User: The target is a DUF6197 family protein from Streptomyces.

Target sequence: MTTVSPEQTASILTASADYIETHGWHQGSLRNPNGAVCAMGAITTIAPPDANRQTSAAERVALAALARYLDLKPEPGDTSPIAMNPGLLVSAWNDDAEDADQVITAMRHTAKDLLGGAQ

Starting nanobody, numbered sequentially along the chain: QVQLAESGGGLVQAGGSLRLSCAASGRTDRIKIMGWFRQAPGKERDFVAGIGARIGIIYYADSVKGRFTITRDNYKNTLYLQMDSLKPEDTAVYYCKGYPFERGSRRLDSVWGQGTLVTVSS

Co-folded model of the target and the binder:
């Protein structure tokens, strides 16, 4: 997979939101024993696999799009790769969210924004 | 409030090993990311290794990859750095850093430990 289109990214985010809605929402880890997932866990589940990296290209692009939509940031001046990782930023945000609807809505709005739905 | 305390530094011969610990206390539930940095004499503080607490994402600086191992015990709220095959250039004050996520801010914050000195003799 050489590139990940905005259409594919939007599809992943929409399916991830649907997955949370169906299987339940979780905070603290990617998944609980009952199958509920956090935002990153949903995206990891939906995105096509890539055997050569911790996360697939499709997963990375979807996490980055969500983090960008939410304007998630490390503190100014921290250039470390751990502080800049979109999956970790999304995971921290997920664990701060008040309910599943905040997460589901953010994913769906990010997907709509990627497709230019504001027109 | 979150407080970090490093331990395990000392003097070791080149080729030796040390294990650093960083105990987190206080409101540790908000710390999802932790890392190790080091500052050699006359140099800037540099990234060494970082870990996502429950996500399993780990980064190493190229200079330590294969020699250092970062781990975290979520039960004890303790971060570890196992340092093997130590070299004189690893001599530095090593700092533990936590990244608490401030409620409602959408921004990672930071908390630092006081540092522990590692000296590697030739």
């Amino acid at each position: 997979m050489t590139t990940v289109s905005p259409e594919q990214t939007a599809s992943i985010l929409t399916a991830s939101a649907d997955y949370i809605e169906t299987h339940g929402w979780h905070q603290g880890s990617l998944r609980n024993p009952n199958g509920a997932v956090c935002a990153m866990g949903a995206i990891t589940t939906i995105a096509p696999p890539d055997a050569n990296r911790q996360t697939s290209a499709a997963e990375r692009v979807a996490l980055a799009a969500l983090a960008r939509y939410l304007d998630l940031k490390p503190e100014p001046g921290d250039t470390s790769p751990i502080a800049m990782n979109p999956g970790l930023l999304v995971s921290a945000w997920n664990d701060d969210a008040e309910d599943a609807d905040q997460v589901i809505t953010a994913m769906r709005h990010t997907a709509k924004d990627l497709l230019g739905g504001a027109q | 409030q979150v407080q970090l305390a490093e331990s395990g530094g000392g003097l070791v011969q080149a080729g030796g090993s040390l294990r650093l610990s960083c105990a987190a206390s206080g409101r540790t539930d908000r710390i999802k990311i932790m890392g190790w940095f080091r500052q050699a004499p006359g140099k800037e503080r540099d990234f060494v290794a970082g870990i996502g607490a429950r996500i399993g994402i780990i980064y190493y600086a190229d200079s330590v990859k294969g020699r250092f191992t970062i781990t975290r015990d979520n039960y004890k709220n303790t971060l570890y750095l196992q340092m093997d095959s130590l070299k004189p250039e690893d001599t530095a004050v090593y700092y533990c850093k936590g990244y608490p996520f401030e409620r409602g801010s959408r921004r990672l914050d930071s908390v630092w430990g006081q540092g522990t000195l590692v000296t590697v003799s030739s």

Expert: All structures and binding outcomes here are predictions from modeled complexes, not measurements.

User: What happens with binder mutations Ile33 to Val, Arg103 to Lys and Arg107 to Met?

Expert: Ile33 rests against target Ile82 and Leu88, Arg103 against target Asp96, and Arg107 against target Lys73 and Glu75. The variant scores far below the starting design, which remains the running best. No reliable pose emerges, so contacts cannot explain the loss.

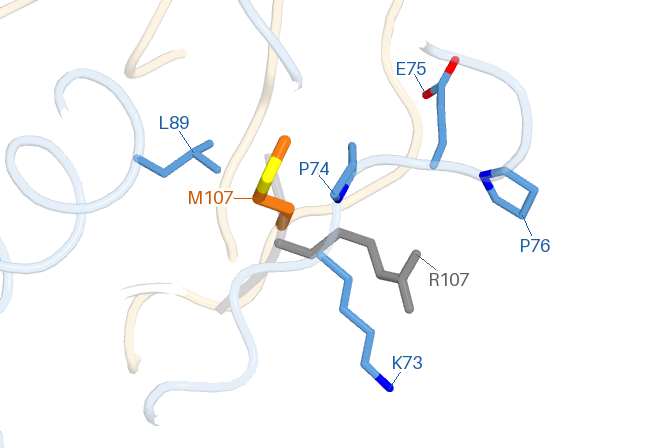
Arg107 to Met near target Lys73 and Glu75, with the old side chain gray, the new one orange and target residues blue. Only one of the repeated predictions is pictured each time, with dashes for its possible hydrogen bonds; the text follows the consensus of the predictions, so the two can differ.

User: What about Lys32 to Arg, Arg103 to Lys and Asp109 to Glu?

Expert: Lys32 touches target Ala92 and forms a salt bridge with Asp95. Arg103 meets target Asp96, and Asp109 lies near the like-charged target Glu75. The calculation strongly disfavors this set. Every charge is preserved, yet the binder cannot be placed with confidence.

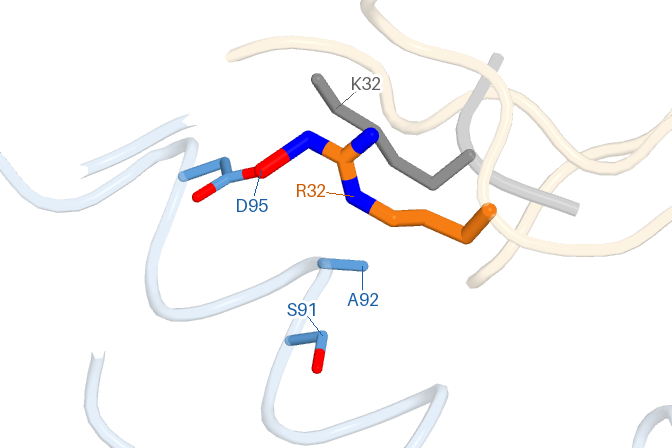
Lys32 to Arg beside target Ala92 and Asp95.

User: And Phe101 to Arg, Arg103 to Asn and Ser110 to Leu, all in CDR3?

Expert: Phe101 lies against target Ala92, Trp93 and Asp96, Arg103 also touches that aspartate, and Ser110 hydrogen-bonds to target Glu75. This is a large predicted loss, with no dependable pose. Giving up both an aromatic ring and a bonding hydroxyl may be responsible.

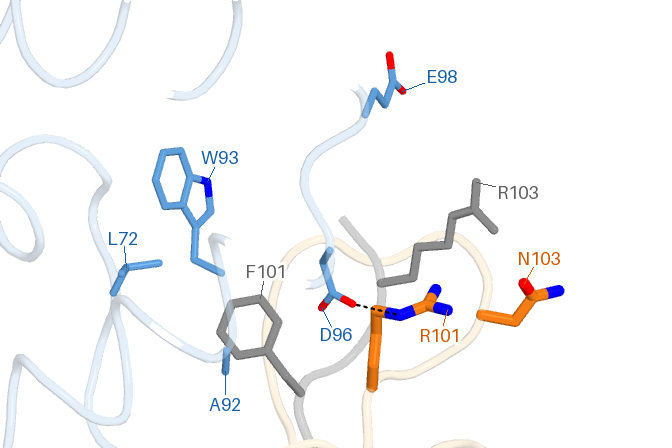
Phe101 to Arg and Arg103 to Asn near target Trp93 and Asp96.

User: How do Lys32 to Arg, Glu102 to Asn and Ser105 to Leu fare?

Expert: Only Lys32, in CDR1, has steady contacts, with target Ala92 and Asp95. The variant is favored by the calculation and becomes the running best. Arg32 touches both residues without the salt bridge, while binder Tyr99 loses target Ile82 and binder Gly104 loses its bond to target Asp96. The contacts do not explain the gain, though removing Glu102's charge could suit this acidic surface.

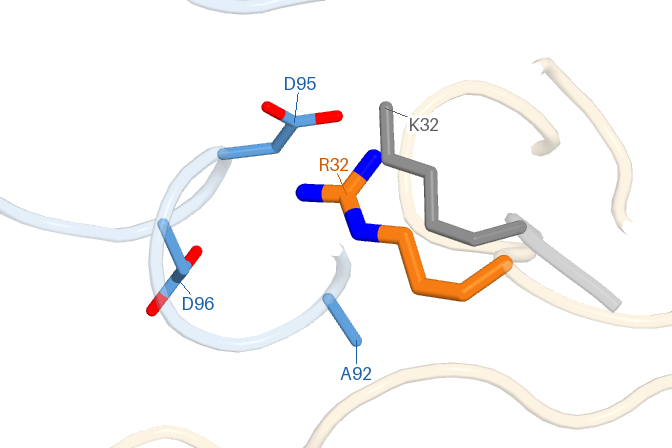
Lys32 to Arg with target Ala92, Asp95 and Asp96.

User: What of Pro100 to Thr, Arg103 to Lys and Asp109 to Glu?

Expert: Arg103 now forms salt bridges with target Asp96 and Glu98, while the other two lack steady partners. The set is predicted to be helpful and is carried forward. Lys103 keeps the Glu98 bridge, Glu109 grazes target Glu75, and Thr100 makes no lasting contact. Binder Arg32, Phe37 and Tyr99 gain contacts with target Asp96, Ser80 and Ile82, respectively. Arg32, Lys103 and Glu109 were strongly disfavored together earlier, so their effect apparently depends on the surrounding loop.

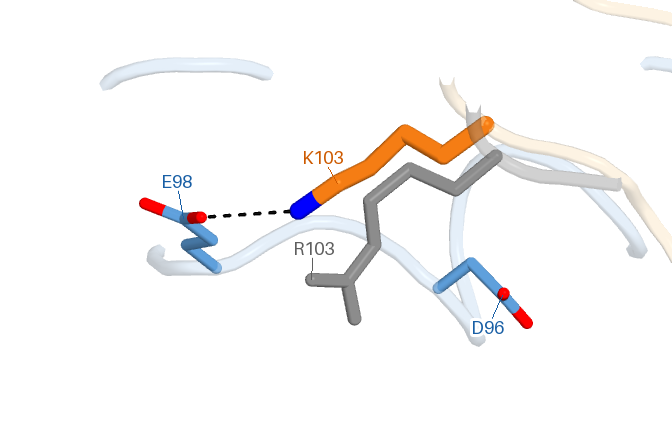
Arg103 to Lys beside target Asp96 and Glu98.

User: Suppose Ala53 to Ile comes with the reversions Lys103 to Arg and Glu109 to Asp?

Expert: Ala53 has no steady contact, Lys103 pairs with target Glu98, and Glu109 brushes target Glu75. The variant scores about level with the running best, which stays. Arg103 keeps the bridge and bonds to the backbone of target Asp96, while Ile53 and Asp109 have no stable partners. Either positive residue seems workable at 103.

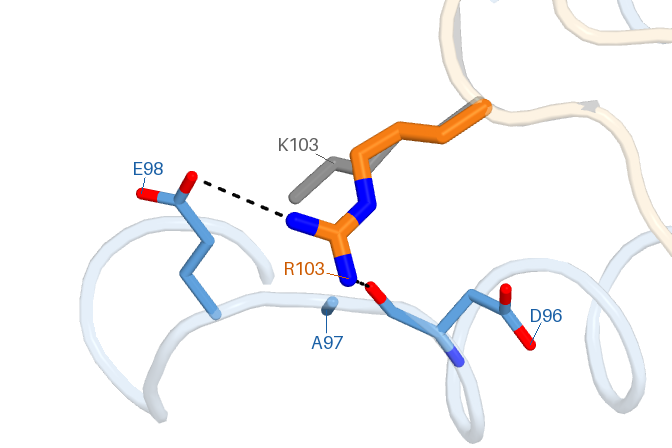
Lys103 to Arg near target Asp96, Ala97 and Glu98.

User: What about Gly35 to Asn, Tyr99 to Phe and Ser110 to Phe?

Expert: Gly35 just reaches target Ile82. Tyr99 hydrogen-bonds to target Asp78 and Ser80 and touches Ile82 and Ala83, while Ser110 bonds to target Glu75. The combination is predicted to be very harmful, and its pose is uncertain. Removing two hydroxyls that bond to target carboxylates is a plausible cause.

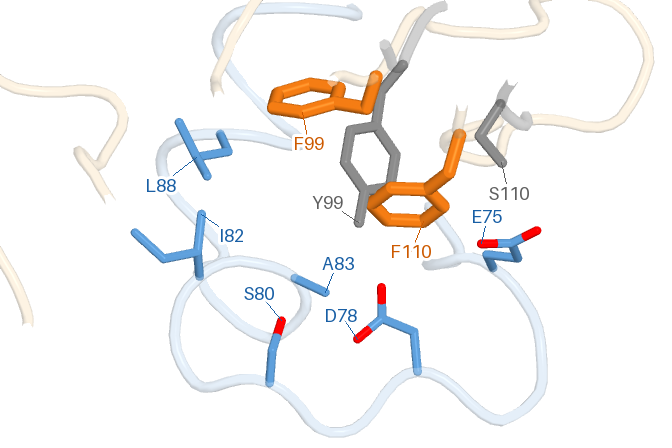
Tyr99 to Phe and Ser110 to Phe near target Glu75, Asp78 and Ser80.

User: And Ile55 to Gln, Phe101 to Tyr and Leu108 to Tyr?

Expert: Ile55, in CDR2, touches target Leu30 and Ser91, and Phe101 sits among target Leu72, Ala92, Trp93 and Asp96. Leu108 contacts target Pro74, Ala83 and Leu89, pairing backbones with Lys73 and Glu75. The variant scores far below the running best. Gln55 disengages and Tyr101 retains only Leu72. Tyr108 bonds to the backbone of target Leu89 and Trp93 but loses the Glu75 pairing. Added polarity and bulk probably fit these largely hydrophobic patches poorly.

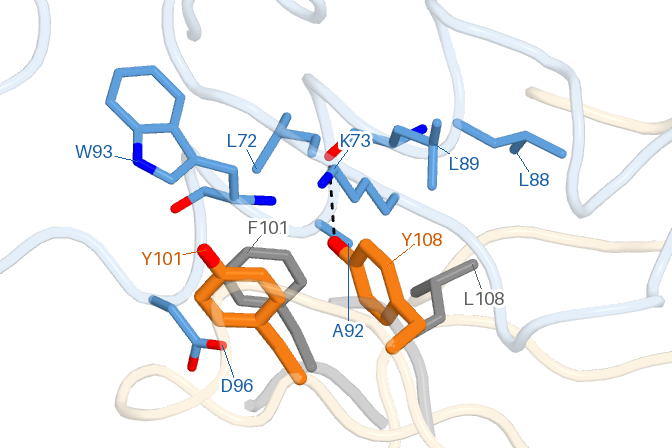
Leu108 to Tyr and Phe101 to Tyr among target Leu72, Leu89 and Trp93.

User: How about Gly35 to Val with Arg107 to Met?

Expert: Gly35 lightly touches target Ile82, and Arg107 lies against target Lys73 and Pro76. The pair gives a predicted gain and becomes the running best. Val35 grazes target Ser80 and Ile82, Met107 stretches along target Lys73, Pro74 and Glu75, and binder Ser110 adds a backbone hydrogen bond to Glu75. A flexible, neutral chain may suit the lysine's neighborhood better than another positive charge, though Val35 could also contribute.

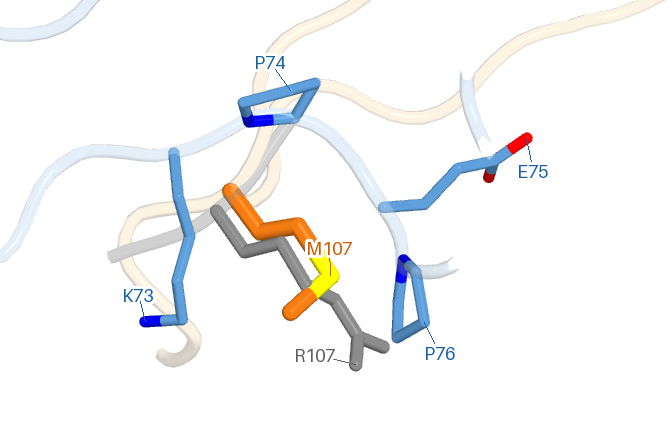
Arg107 to Met along target Lys73 through Pro76.

User: What follows from Ala53 to Val, Gly104 to Arg and Met107 to Glu?

Expert: Only Met107 has steady partners, target Lys73 through Glu75. The prediction is essentially unchanged, so the running best stands. Glu107 touches only target Pro76, Val53 and Arg104 find no lasting contact, and binder Leu108 loses its backbone bond to target Glu75. Methionine's particular packing therefore seems dispensable.

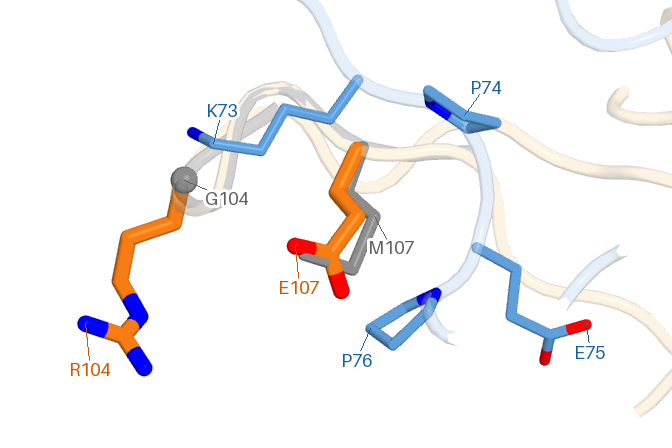
Met107 to Glu and Gly104 to Arg, with target Lys73 through Pro76.

User: And Tyr99 to Arg with Leu108 to Asp?

Expert: Tyr99 bonds to target Asp78 and touches Ala83. Leu108 rests on target Ala83 and Leu89 while pairing backbones with Lys73 and Glu75. The calculation strongly disfavors the variant and gives no trustworthy pose. Placing charges against nonpolar residues would probably be costly, since they must shed water.

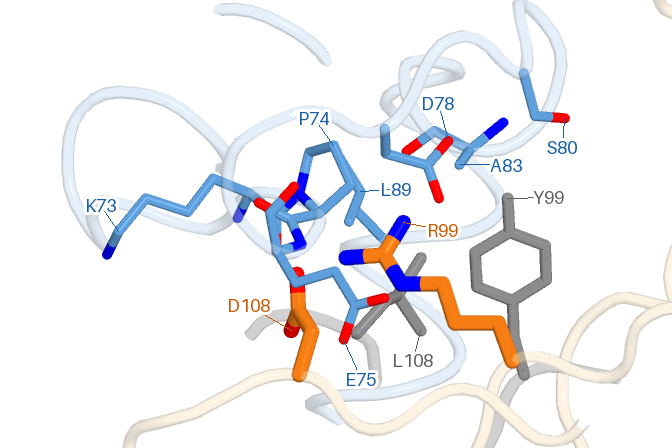
Leu108 to Asp and Tyr99 to Arg, overlaid on the earlier design's pose, near target Asp78, Ala83 and Leu89.

User: What about Leu105 to Phe and Leu108 to Val?

Expert: Leu105 skims target Lys73, while Leu108's side chain reaches target Ala83 and Leu89. A large predicted loss follows, without a settled pose. Valine may be too short for that patch, although Phe105 could also disturb the loop.

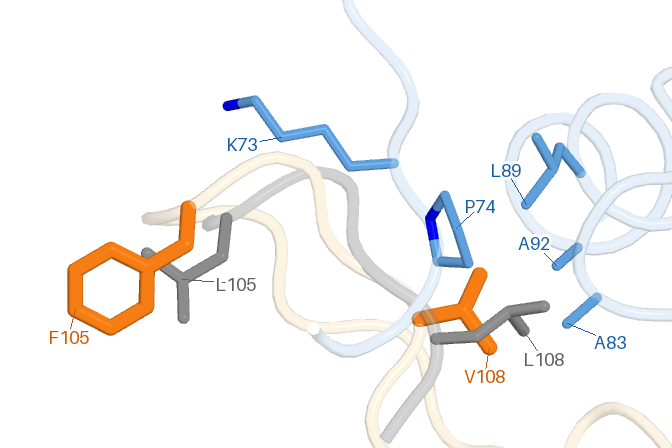
Leu108 to Val and Leu105 to Phe with target Lys73, Ala83 and Leu89.

User: How do Arg32 to Thr, Tyr59 to Ser and Phe101 to Leu compare?

Expert: Arg32 touches target Ala92 and pairs with Asp96. Tyr59, in CDR2, covers target Pro81, Ile82 and Asn85, hydrogen-bonding to the last. Phe101 contacts target Leu72, Ala92, Trp93 and Asp96. The variant scores below the running best. Of those partners, Thr32 keeps Ala92, Ser59 keeps Ile82, and Leu101 keeps Ala92 and Trp93. The smaller side chains probably leave too much surface uncovered.

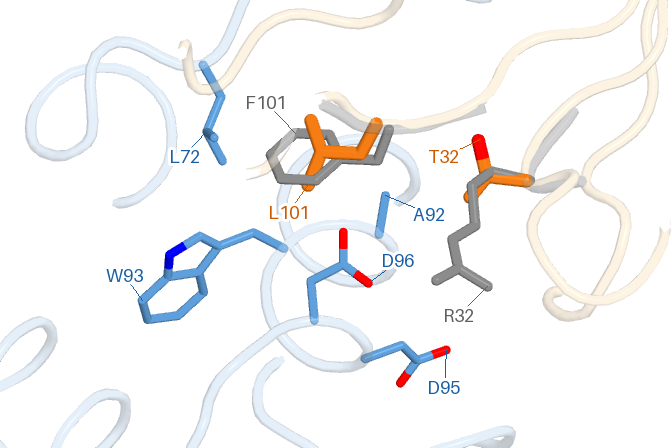
Phe101 to Leu and Arg32 to Thr near target Ala92, Trp93 and Asp96.

User: And Arg54 to Asn with Tyr59 to Phe?

Expert: Arg54 touches target Gly28, and Tyr59 combines ring packing with its bond to target Asn85. The pair is predicted to be harmful and is not kept. Asn54 retains Gly28 and adds a hydrogen bond to target Asp95. Phe59 preserves the packing but loses the bond, suggesting that the hydroxyl matters, though losing arginine's charge may count too.

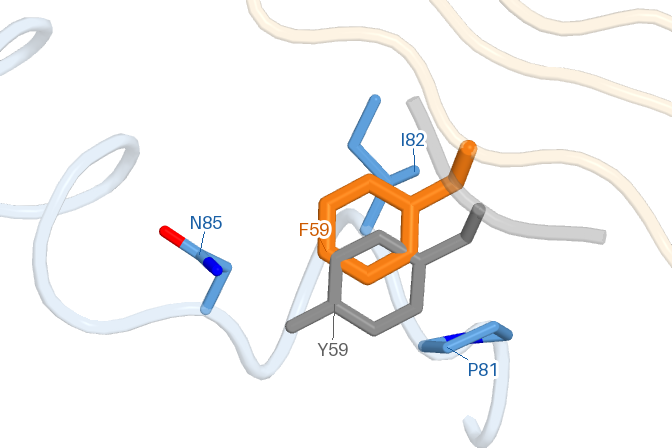
Tyr59 to Phe against target Pro81, Ile82 and Asn85.

User: What happens with Gly56 to Ala, Phe101 to Tyr and Leu108 to Ile?

Expert: Gly56 has no steady partner, Phe101 occupies the patch around target Trp93, and Leu108 meets target Ala83 and Leu89. The variant scores far below the running best and cannot be reliably positioned. These patches may be selective enough that an extra hydroxyl or a shifted branch spoils the fit.

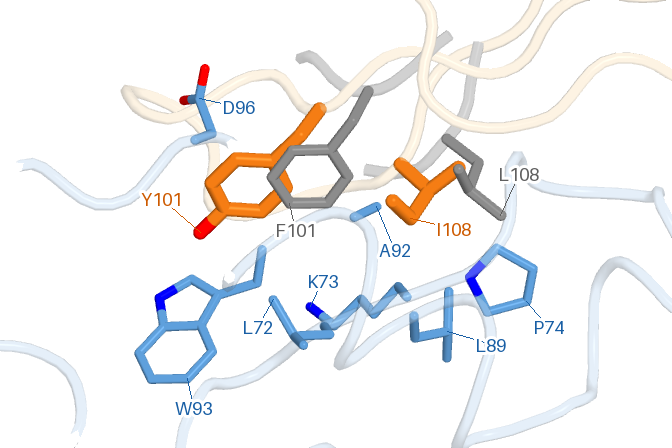
Leu108 to Ile and Phe101 to Tyr near target Leu72, Leu89 and Trp93.

User: What of Arg32 to Ile and Ser110 to Arg?

Expert: Arg32 contacts target Ala92 and Asp96, and Ser110 bonds to target Glu75 through both backbone and side chain. The pair is strongly disfavored by the calculation. Arg110 forms salt bridges with target Glu75 and Asp78 in place of serine's bonds, while Ile32 keeps only Ala92. Binder Ile57 and Tyr59 also stop packing against target Asn85. The new bridges apparently cannot repay those losses.

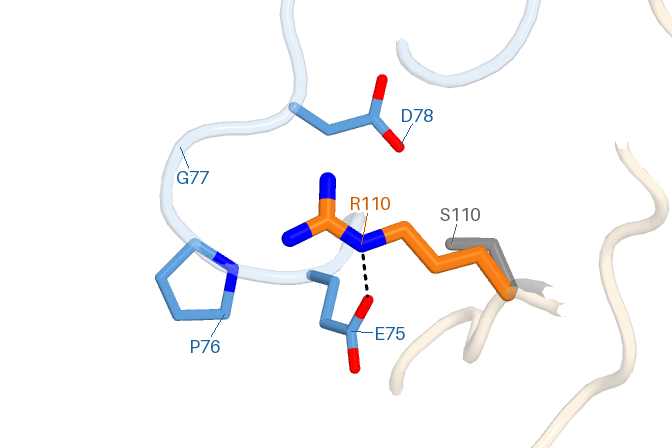
Ser110 to Arg beside target Glu75 and Asp78.

User: And Gly52 to Ser, Tyr99 to Phe and Phe101 to Tyr?

Expert: Gly52 brushes target Ile82 and Leu88, Tyr99 bonds to target Asp78, and Phe101 sits by target Trp93. This is a large predicted loss. All three replacements keep their neighbors, but Phe99 lacks the hydrogen bond, and CDR2 loses packing against target Asn85 and Ser91. The missing bond or a disturbed CDR2 could explain it.

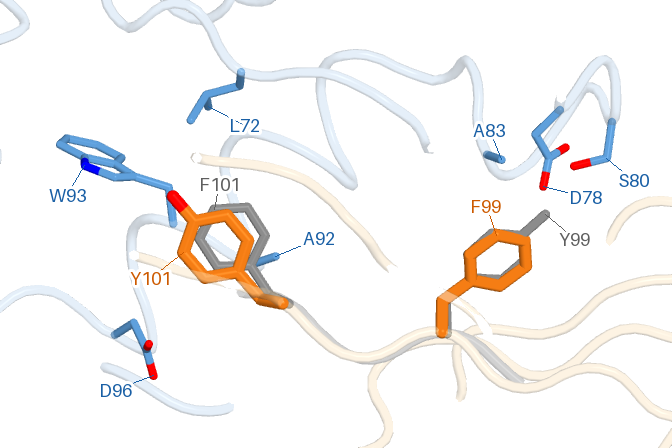
Phe101 to Tyr and Tyr99 to Phe near target Asp78, Ala83 and Trp93.

User: How about Gly50 to Tyr, Lys103 to Tyr and Met107 to Tyr?

Expert: Gly50 grazes target Ile82, Lys103 engages target Asp96 and Glu98, and Met107 lines target Lys73 through Glu75. The set is predicted to be very harmful, with no credible pose. Crowding at 50 and loss of the positive charge at 103 are possible reasons.

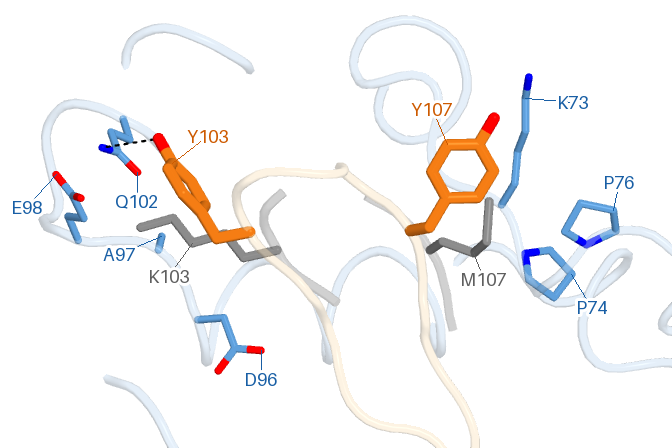
Met107 to Tyr and Lys103 to Tyr near target Lys73, Asp96 and Glu98.

User: Which design is best overall?

Expert: The variant that introduces Val35 and Met107, which also carries Arg32, Thr100, Asn102, Lys103, Leu105 and Glu109. It scores far above the start, with a confidently predicted interface.

Its sequence: QVQLAESGGGLVQAGGSLRLSCAASGRTDRIRIMVWFRQAPGKERDFVAGIGARIGIIYYADSVKGRFTITRDNYKNTLYLQMDSLKPEDTAVYYCKGYTFNKGLRMLESVWGQGTLVTVSS

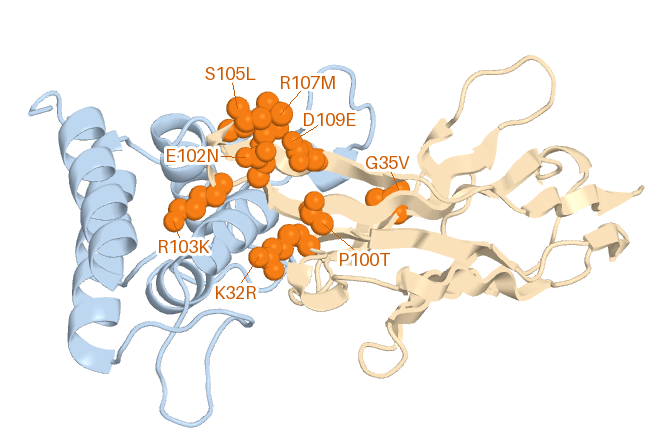
The final complex, with the target pale blue, the binder pale orange and side chains that differ from the start as orange spheres.

User: What does this target want from a binder?

Expert: The predictions favor closely fitted hydrophobic side chains bordered by specific polar bonds, although grouped mutations make each preference an inference. In CDR3, that means Phe101 against target Leu72, Ala92 and Trp93, Leu108 against target Ala83 and Leu89, and backbone pairing from binder 106 and 108 to target Lys73 and Glu75. Binder Ile33, Ile55 and Ile57 add nonpolar cover around target Leu88.

They also favor hydroxyls on binder Tyr59, Tyr99 and Ser110, serving target Asn85, Asp78 and Glu75, respectively, and positive residues at 32 and 103 facing target Asp96 and Glu98. Binder positions 53, 104 and 107 appear more tolerant. The predictions argue against reshaping 101 or 108, removing those hydroxyls, or trading established hydrogen bonds for new salt bridges.